The target was a DUF2384 domain-containing protein from Pseudomonadota, possibly just one domain of it: MLLMMQFDELGYLRSRVEARCASLGIGEERTDAMLDAGFGTSAKATETRLRIVDEMLMLVTDVFGVGRGADWLRHHGETFGGATPLDLATGGLSGVRRVRDHLRILHDVLAD

The starting binder was a nanobody (VHH) of 112 residues: EVQLVESGGGLVQAGGSLRLSCVASGITDGLFFMAWYRQPPGNERDWVATILNSRTKYADSVKGRFTVSRDNAKNTLYLQMNSLEPEDTATYYCWDEFYSIWGQGTLVTVSS

The predicted pose of the binder on its target:
Amino acid sequence: MLLMMQFDELGYLRSRVEARCASLGIGEERTDAMLDAGFGTSAKATETRLRIVDEMLMLVTDVFGVGRGADWLRHHGETFGGATPLDLATGGLSGVRRVRDHLRILHDVLAD
Amino acid sequence: EVQLVESGGGLVQAGGSLRLSCVASGITDGLFFMAWYRQPPGNERDWVATILNSRTKYADSVKGRFTVSRDNAKNTLYLQMNSLEPEDTATYYCWDEFYSIWGQGTLVTVSS
Repeated sequence: MLLMMQFDELGYLRSRVEARCASLGIGEERTDAMLDAGFGTSAKATETRLRIVDEMLMLVTDVFGVGRGADWLRHHGETFGGATPLDLATGGLSGVRRVRDHLRILHDVLAD
Repeated sequence: EVQLVESGGGLVQAGGSLRLSCVASGITDGLFFMAWYRQPPGNERDWVATILNSRTKYADSVKGRFTVSRDNAKNTLYLQMNSLEPEDTATYYCWDEFYSIWGQGTLVTVSS
């Protein structure tokens, strides 16, 4: 029961991430790239990456909204040295952390 | 394609006031998430104020003296600077967080 509950929770979280990606116009291949924890990765590391991606996507919509958020993910700018936020998020765990951490700072402006 | 152009800088006596403008071109959805920074001569660029939707935040050194505002009909961001001090001498830069771009700057000199 505990293993099935843990499996169901990760499956639910992954489904939520996939739905958020779809709403932002992120295709299945890029969604899978964001969630790919790499060869030999532990279950905990896989869960950690999934939770960071989930948080990043929530923050994109909280800060910018869905329409602007989709566009923001694809803009080249000085914040990430000319890389887009989406390219960083799909390039590895360190990239998605950088994008999430930046969005946390922006979201704090909203908290006043 | 998006460009920011600052204006309104100049020479002013201590205790005086100036209003800076930042006109944005190439933006169709209005100014969303904007900031002012300043770079004193020989120093690093420092944050001054941020506006996100209707929320504003200010650096402690300018609270109560500076006010950020915007006019989306004119795609213009403003910085009203009152009770100016010699320490406010700097080049003032407009920043758009969504597009991750800088303006070219406008020089403010406050004489004692």

The site on the target combined a hydrophobic helical surface, made up of V63, F64, W72, L106, V109 and L110, with a loop running from H75 to F80. Target R68, D71, H102 and the terminal D112 added polar groups. The nanobody set CDR1 against the region around target F64, CDR2 against the C-terminal end, and CDR3 across the helices and along the loop. Residues are numbered sequentially along each chain, not by an antibody scheme. All structures here were predicted and all outcomes computed from their interfaces, with nothing measured.

The first mutant combined K57→R in CDR2 with Y99→D in CDR3. K57 had rested against target V109 and D112, and Y99 against target H75. The modelled interface deteriorated relative to the starting design, which remained the incumbent, the best design so far. No reliable pose emerged, so there were no new contacts to read. Losing the aromatic ring beside target H75 may have mattered, but either edit could have been responsible.

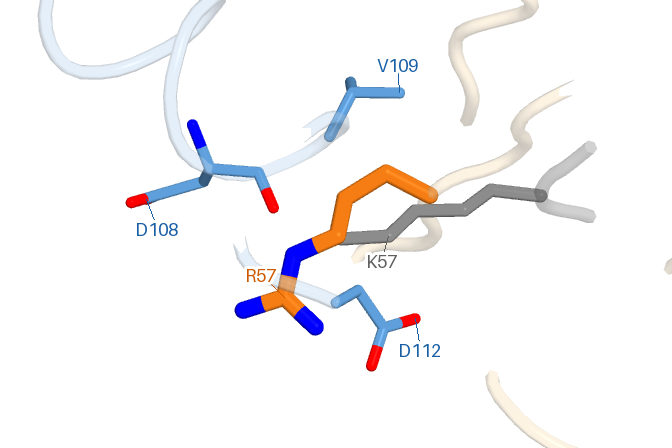
The binder's K57→R edit is shown near target D108, V109 and D112, with the old side chain in gray, the new one in orange and target residues in blue. These views use one predicted model apiece and draw its polar contacts as dashes; the text goes by what most predictions agree on, which may be fewer bonds.

Next, F33→Q in CDR1 was paired with K57→M. F33 had sat among target V63, F64 and L106, while K57 lay by target V109 and D112. The pair was expected to reduce affinity sharply, and the binder could not be placed with confidence. A polar amide is a poor match for such a greasy patch, although the effect of the methionine could not be separated out.

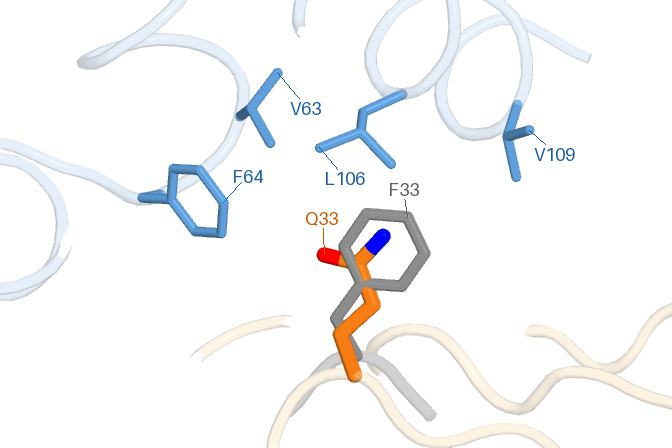
F33→Q is shown with target V63, F64, L106 and V109.

E97→D shortened a CDR3 side chain that had hydrogen-bonded to target H102 and leaned on target L106. The modelled interface deteriorated badly, leaving no dependable pose. Since the charge was unchanged, reach was the likely issue: with one methylene fewer, the carboxylate may have fallen short of the histidine.

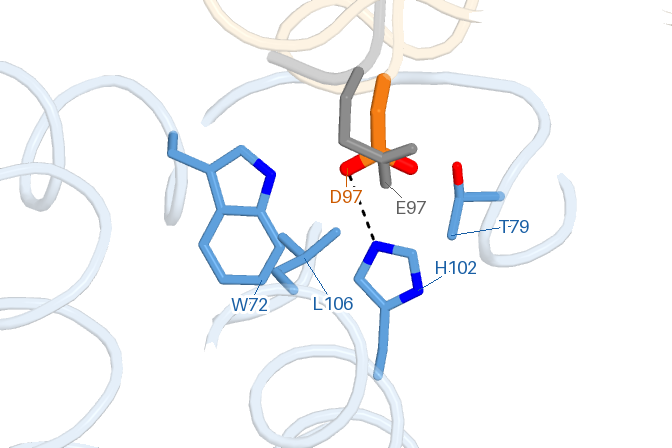
E97→D appears beside target W72, T79, H102 and L106.

Further along CDR3 came S100→E. The serine had touched target G77, paired backbone to backbone with target E78 and hydrogen-bonded to target T79. This edit was expected to reduce affinity. The new arrangement was uncertain, but a carboxylate may have been unwelcome on a loop that already carried a glutamate.

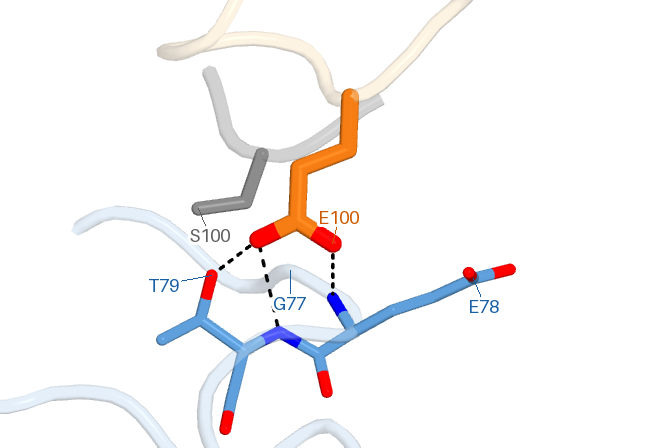
S100→E is drawn against target G77, E78 and T79.

F98→R replaced a CDR3 ring that had been nested among target F64, R68, D71, W72 and H75. A large deterioration of the modelled interface followed, and the pose was unresolved. The edit probably forced a positive charge into a partly aromatic pocket, close to the target's own R68.

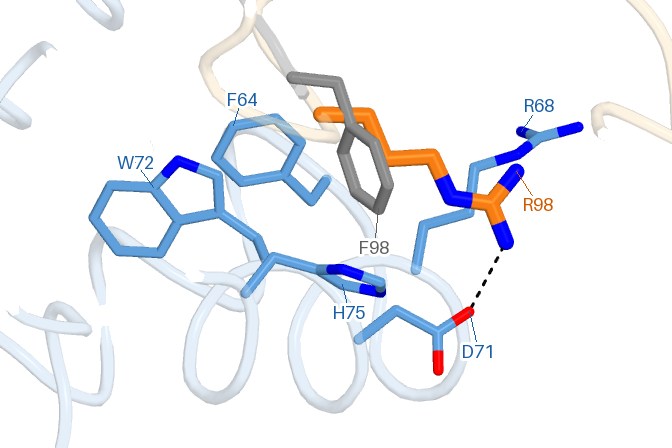
F98→R is shown among target F64, R68, D71, W72 and H75.

Two neighbours then changed together, Y99→N and S100→R. The tyrosine had lain on target H75, and the serine along target G77 to T79. The modelled interface deteriorated. With no trustworthy geometry, this mutant alone could not tell whether the cost came from removing the ring, adding the long cation, or both.

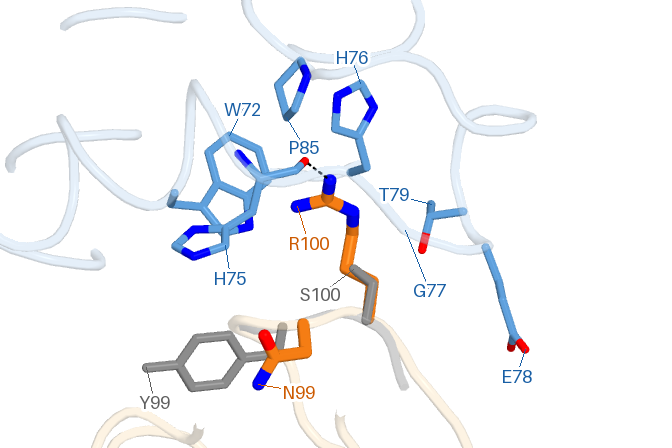
S100→R and Y99→N are shown with target W72, H75 to T79, and P85.

Another double mutant carried W95→S and F98→E. W95 had only grazed target T79, whereas F98 had occupied the pocket around target F64 and W72. The combination was expected to reduce affinity, and it gave no convincing pose. Burying a charge at binder position 98 was again a plausible cost, and removing the bulky tryptophan may also have loosened the base of CDR3.

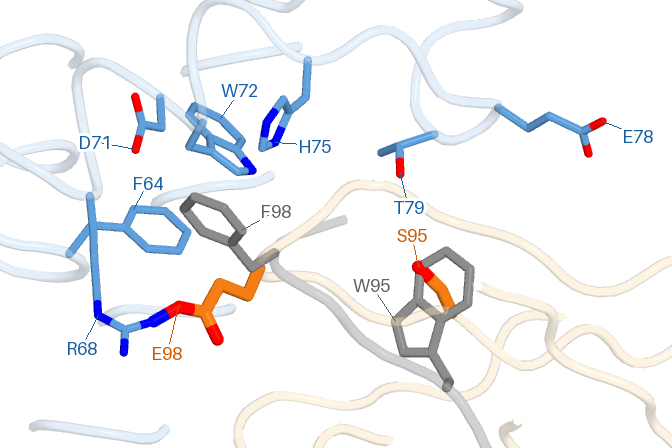
F98→E and W95→S appear with target F64, R68, D71, W72, H75, E78 and T79.

Y99→L altered just the binder residue lying on target H75. The modelled interface deteriorated, and the leucine's contacts could not be established. Hydrophobicity alone seemed insufficient here. A flat ring may suit the histidine better, which would also fit the mutants carrying aspartate or asparagine at this position.

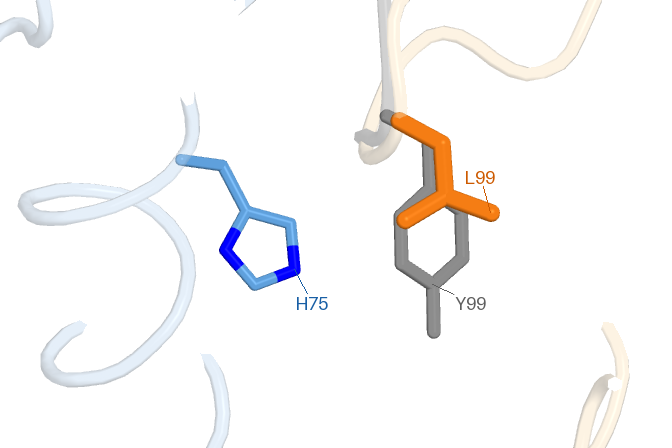
Y99→L is drawn next to target H75.

With F98→V, a small branched side chain replaced the ring that had contacted target F64, R68, D71, W72 and H75. The prediction was for reduced affinity, with no settled pose. Valine kept the position nonpolar but was probably too short to fill the pocket.

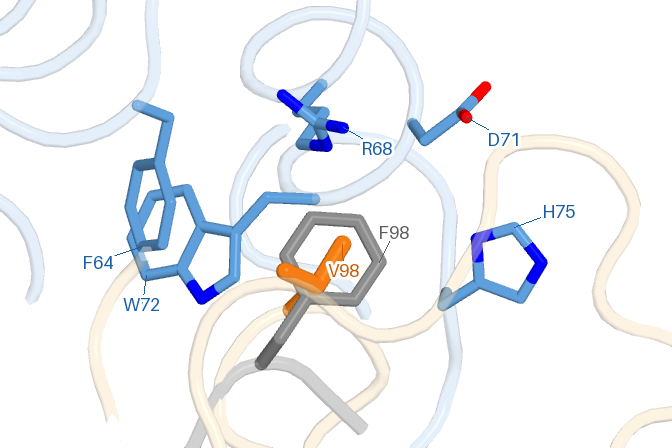
F98→V is shown with target F64, R68, D71, W72 and H75.

R55→K in CDR2 came together with F98→M. R55 had lain against target L110 and hydrogen-bonded to its backbone, and F98 had sat in the pocket around target F64 and W72. The modelled interface improved, and this mutant became the incumbent. K55 kept both interactions with target L110. M98 touched target F64, R68, D71 and W72 but not H75, and binder D29 now sat near the like charge of target D71. Methionine is uncharged, flexible and longer than valine, so it may have adapted well to the pocket, though the gain could not be assigned to either edit.

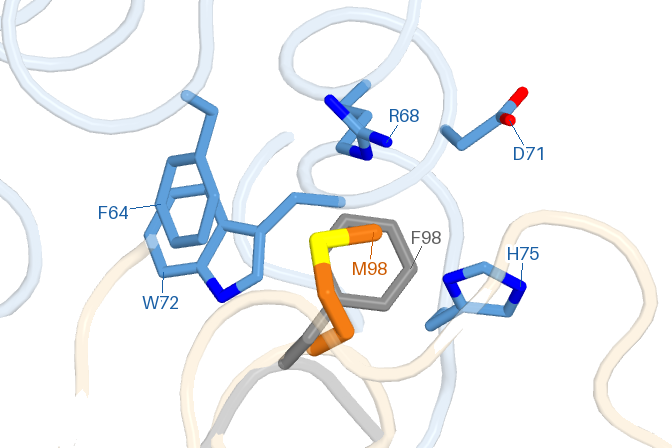
F98→M is shown amid target F64, R68, D71, W72 and H75.

On that background, D29→E was combined with E97→Q. D29, in CDR1, had made a backbone hydrogen bond to target R68 while lying near target D71. E97 had bonded to target H102, touched target L106 and made a backbone hydrogen bond with target W72. These edits were expected to reduce affinity greatly. No pose was secure, but the result suggested, alongside E97→D, that position 97 needed its charge as well as its length. A cost from D29→E remained possible.

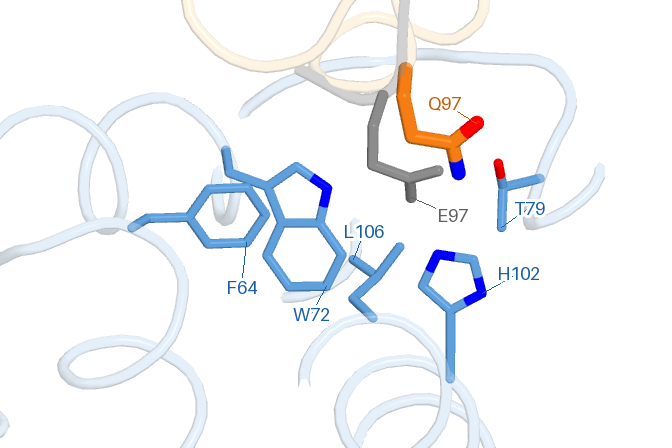
E97→Q appears with target F64, W72, T79, H102 and L106.

N53→R changed a CDR2 residue that had made no consistent contact with the target. It was expected to enhance affinity and was carried forward. The arginine hydrogen-bonded to the backbone of target D62 and V63, its length presumably bridging a gap that asparagine could not.

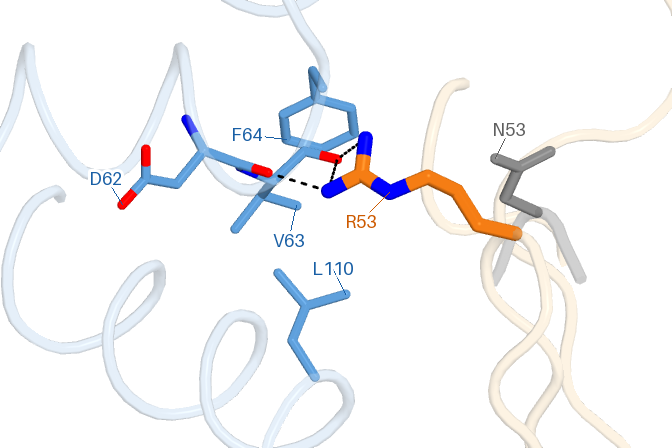
N53→R is drawn with target D62, V63, F64 and L110.

K57→R was then tried alone, at a point when the incumbent's lysine touched target V109. The modelled interface deteriorated markedly. Yet the arginine lay against target V109 and D112 and hydrogen-bonded to the backbone of both, while binder M98 lost its contact with target D71. Those changes did not readily explain so large a setback.

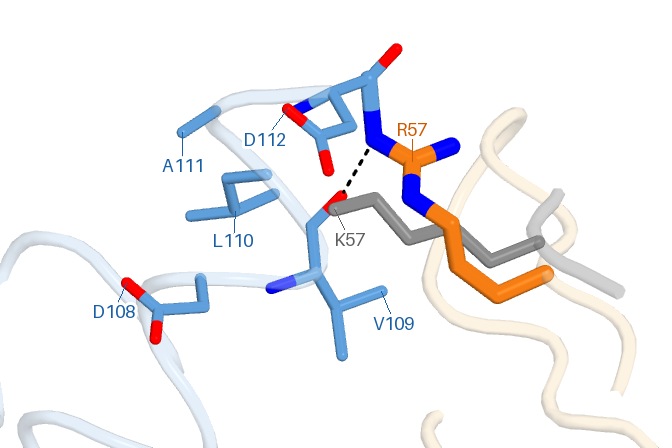
K57→R is shown along target residues D108 to D112.

The following mutant introduced two phenylalanines, L52→F and W95→F. L52, in CDR2, had nestled against target V109 and L110, and W95 had just brushed target T79. A steep reduction in affinity was predicted, without a credible pose. The ring at position 52 may have crowded the target helix, although the lost tryptophan could also have contributed.

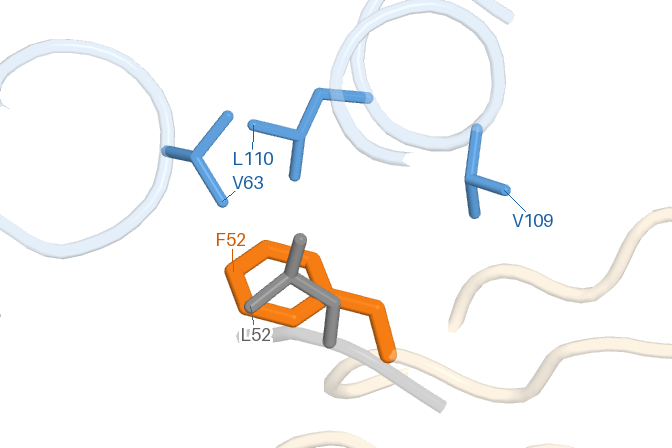
L52→F appears beside target V63, V109 and L110.

F33→W and L52→F enlarged two hydrophobic residues at once. In the incumbent, F33 touched target V63, F64, L106 and V109, and L52 touched target V109 and L110. The modelled interface deteriorated severely, and the binder's placement was unclear. Both mutants containing L52→F had fared poorly, consistent with limited room on this surface, though neither isolated that edit.

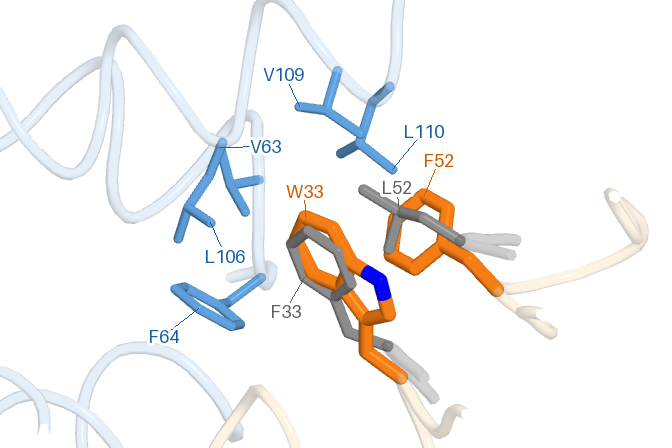
F33→W and L52→F are shown with target V63, F64, L106, V109 and L110.

T50→E was paired with E97→R. T50 had rested on target V109, and E97 had engaged target H102 and L106. Together they were expected to reduce affinity substantially. No firm contacts could be read, but both edits had plausible costs: one put a charge against a valine, and the other removed the carboxylate that partnered the histidine.

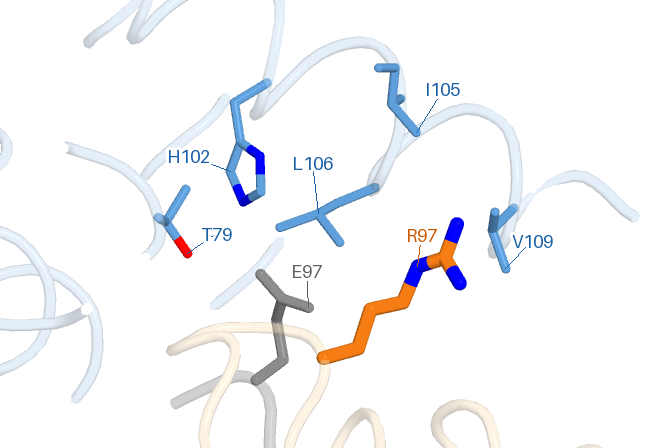
E97→R is drawn with target T79, H102, I105, L106 and V109.

S100→R then came as a single edit, replacing a serine that touched target G77 and hydrogen-bonded to target T79. The modelled interface improved greatly, giving a new incumbent. R100 hydrogen-bonded to the backbone of target W72 and H75 and lay against target G77, T79, F80 and P85. It also bonded to target T79 and paired its backbone with that of target E78. Elsewhere, binder W95 settled onto target T79 and binder E97 regained a backbone hydrogen bond with target W72, while binder W102 lost a hydrogen bond to target E78.

Arginine seemed to suit this loop because its long stem could fill space while its tip reached backbone carbonyls. The earlier setback with Y99→N and S100→R may therefore have come from losing the tyrosine, although the background had also changed since then.

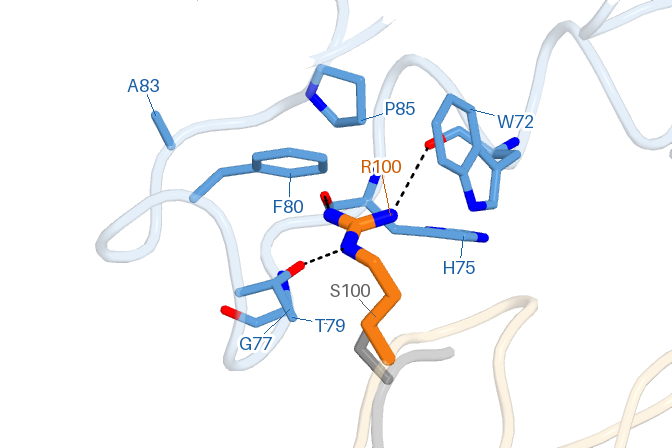
S100→R is shown with target W72, H75, G77, T79, F80, A83 and P85.

F33→I arrived with R53→H. F33 had contacted target V63, F64, L106 and V109, and R53 had bonded to the backbone of target D62 and V63. The pair was expected to enhance affinity, and both edits were kept. I33 sat against target F64, L106 and L110, whereas H53 made no lasting contact. Binder W47, E97 and I101 gained contacts with target V109, F64 and E78, respectively, and binder F32, L52 and R100 lost theirs with target V63, V109 and T79. The smaller isoleucine may have let the surfaces reseat enough to outweigh the lost hydrogen bonds, but neither edit was tested alone.

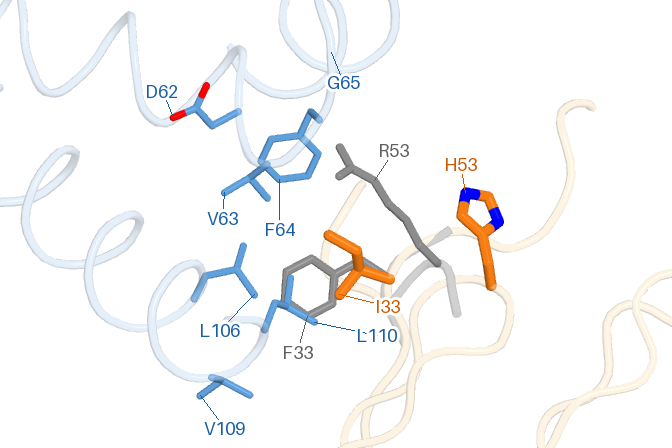
F33→I and R53→H appear with target D62 to G65, L106, V109 and L110.

W95→T was combined with the reversion R100→S. W95 had been resting on target T79, and R100 had spanned the target from W72 across the loop to P85. The modelled interface deteriorated sharply. T95 scarcely reached target T79, and S100 kept only the contact with target G77 and the backbone pairing with target E78. Farther away, binder I33 left target L106, binder W47 left target V109, and binder K55 lost a salt bridge with target D112. Losing the arginine probably accounted for much of this, given its effect as a single edit, though W95→T may have added to it.

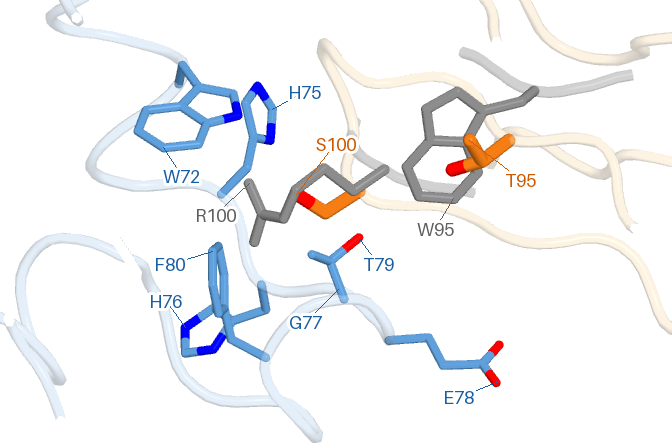
R100→S and W95→T are shown with target W72 and H75 to F80.

The best design overall was thus the incumbent carrying F33→I, N53→H, R55→K, F98→M and S100→R. Its interface was confidently predicted and greatly improved over that of the start.

Its sequence was: EVQLVESGGGLVQAGGSLRLSCVASGITDGLFIMAWYRQPPGNERDWVATILHSKTKYADSVKGRFTVSRDNAKNTLYLQMNSLEPEDTATYYCWDEMYRIWGQGTLVTVSS

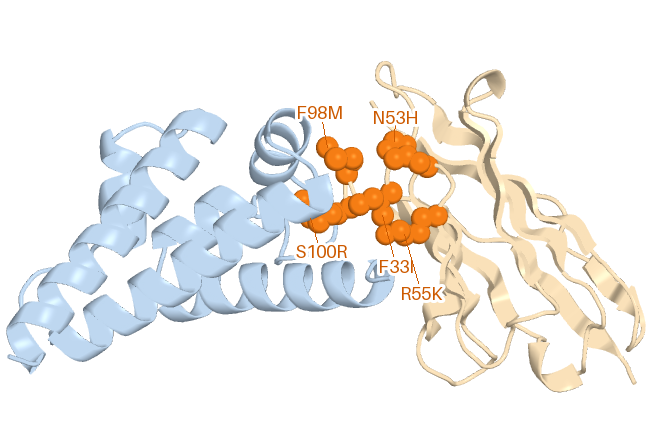
The whole final complex is shown with the target in pale blue, the binder in pale orange and the side chains that differ from the start as orange spheres.

Against this target, the predictions favored a binder anchored through CDR3. The clearest gain came from arginine at position 100, reaching along the target loop to backbone carbonyls. Beside it, they favored glutamate at 97 facing target H102, a long uncharged side chain such as methionine at 98 against target F64 and W72, and tyrosine at 99 on target H75. Tryptophan stayed at 95, though it was never varied alone. On the hydrophobic helical surface, the preferred design used moderately sized side chains, I33, T50 and L52, flanked by F32 and W47, with lysines at 55 and 57 meeting the target's C-terminal end.

The predictions disfavored replacing binder E97 or Y99, placing a charged or short side chain at 98, an acid at 100, or arginine at 57, despite its added hydrogen bonds. More tentatively, since the evidence came from paired edits, they also argued against a polar residue at 33, a charge at 50, and extra bulk at 33 or 52.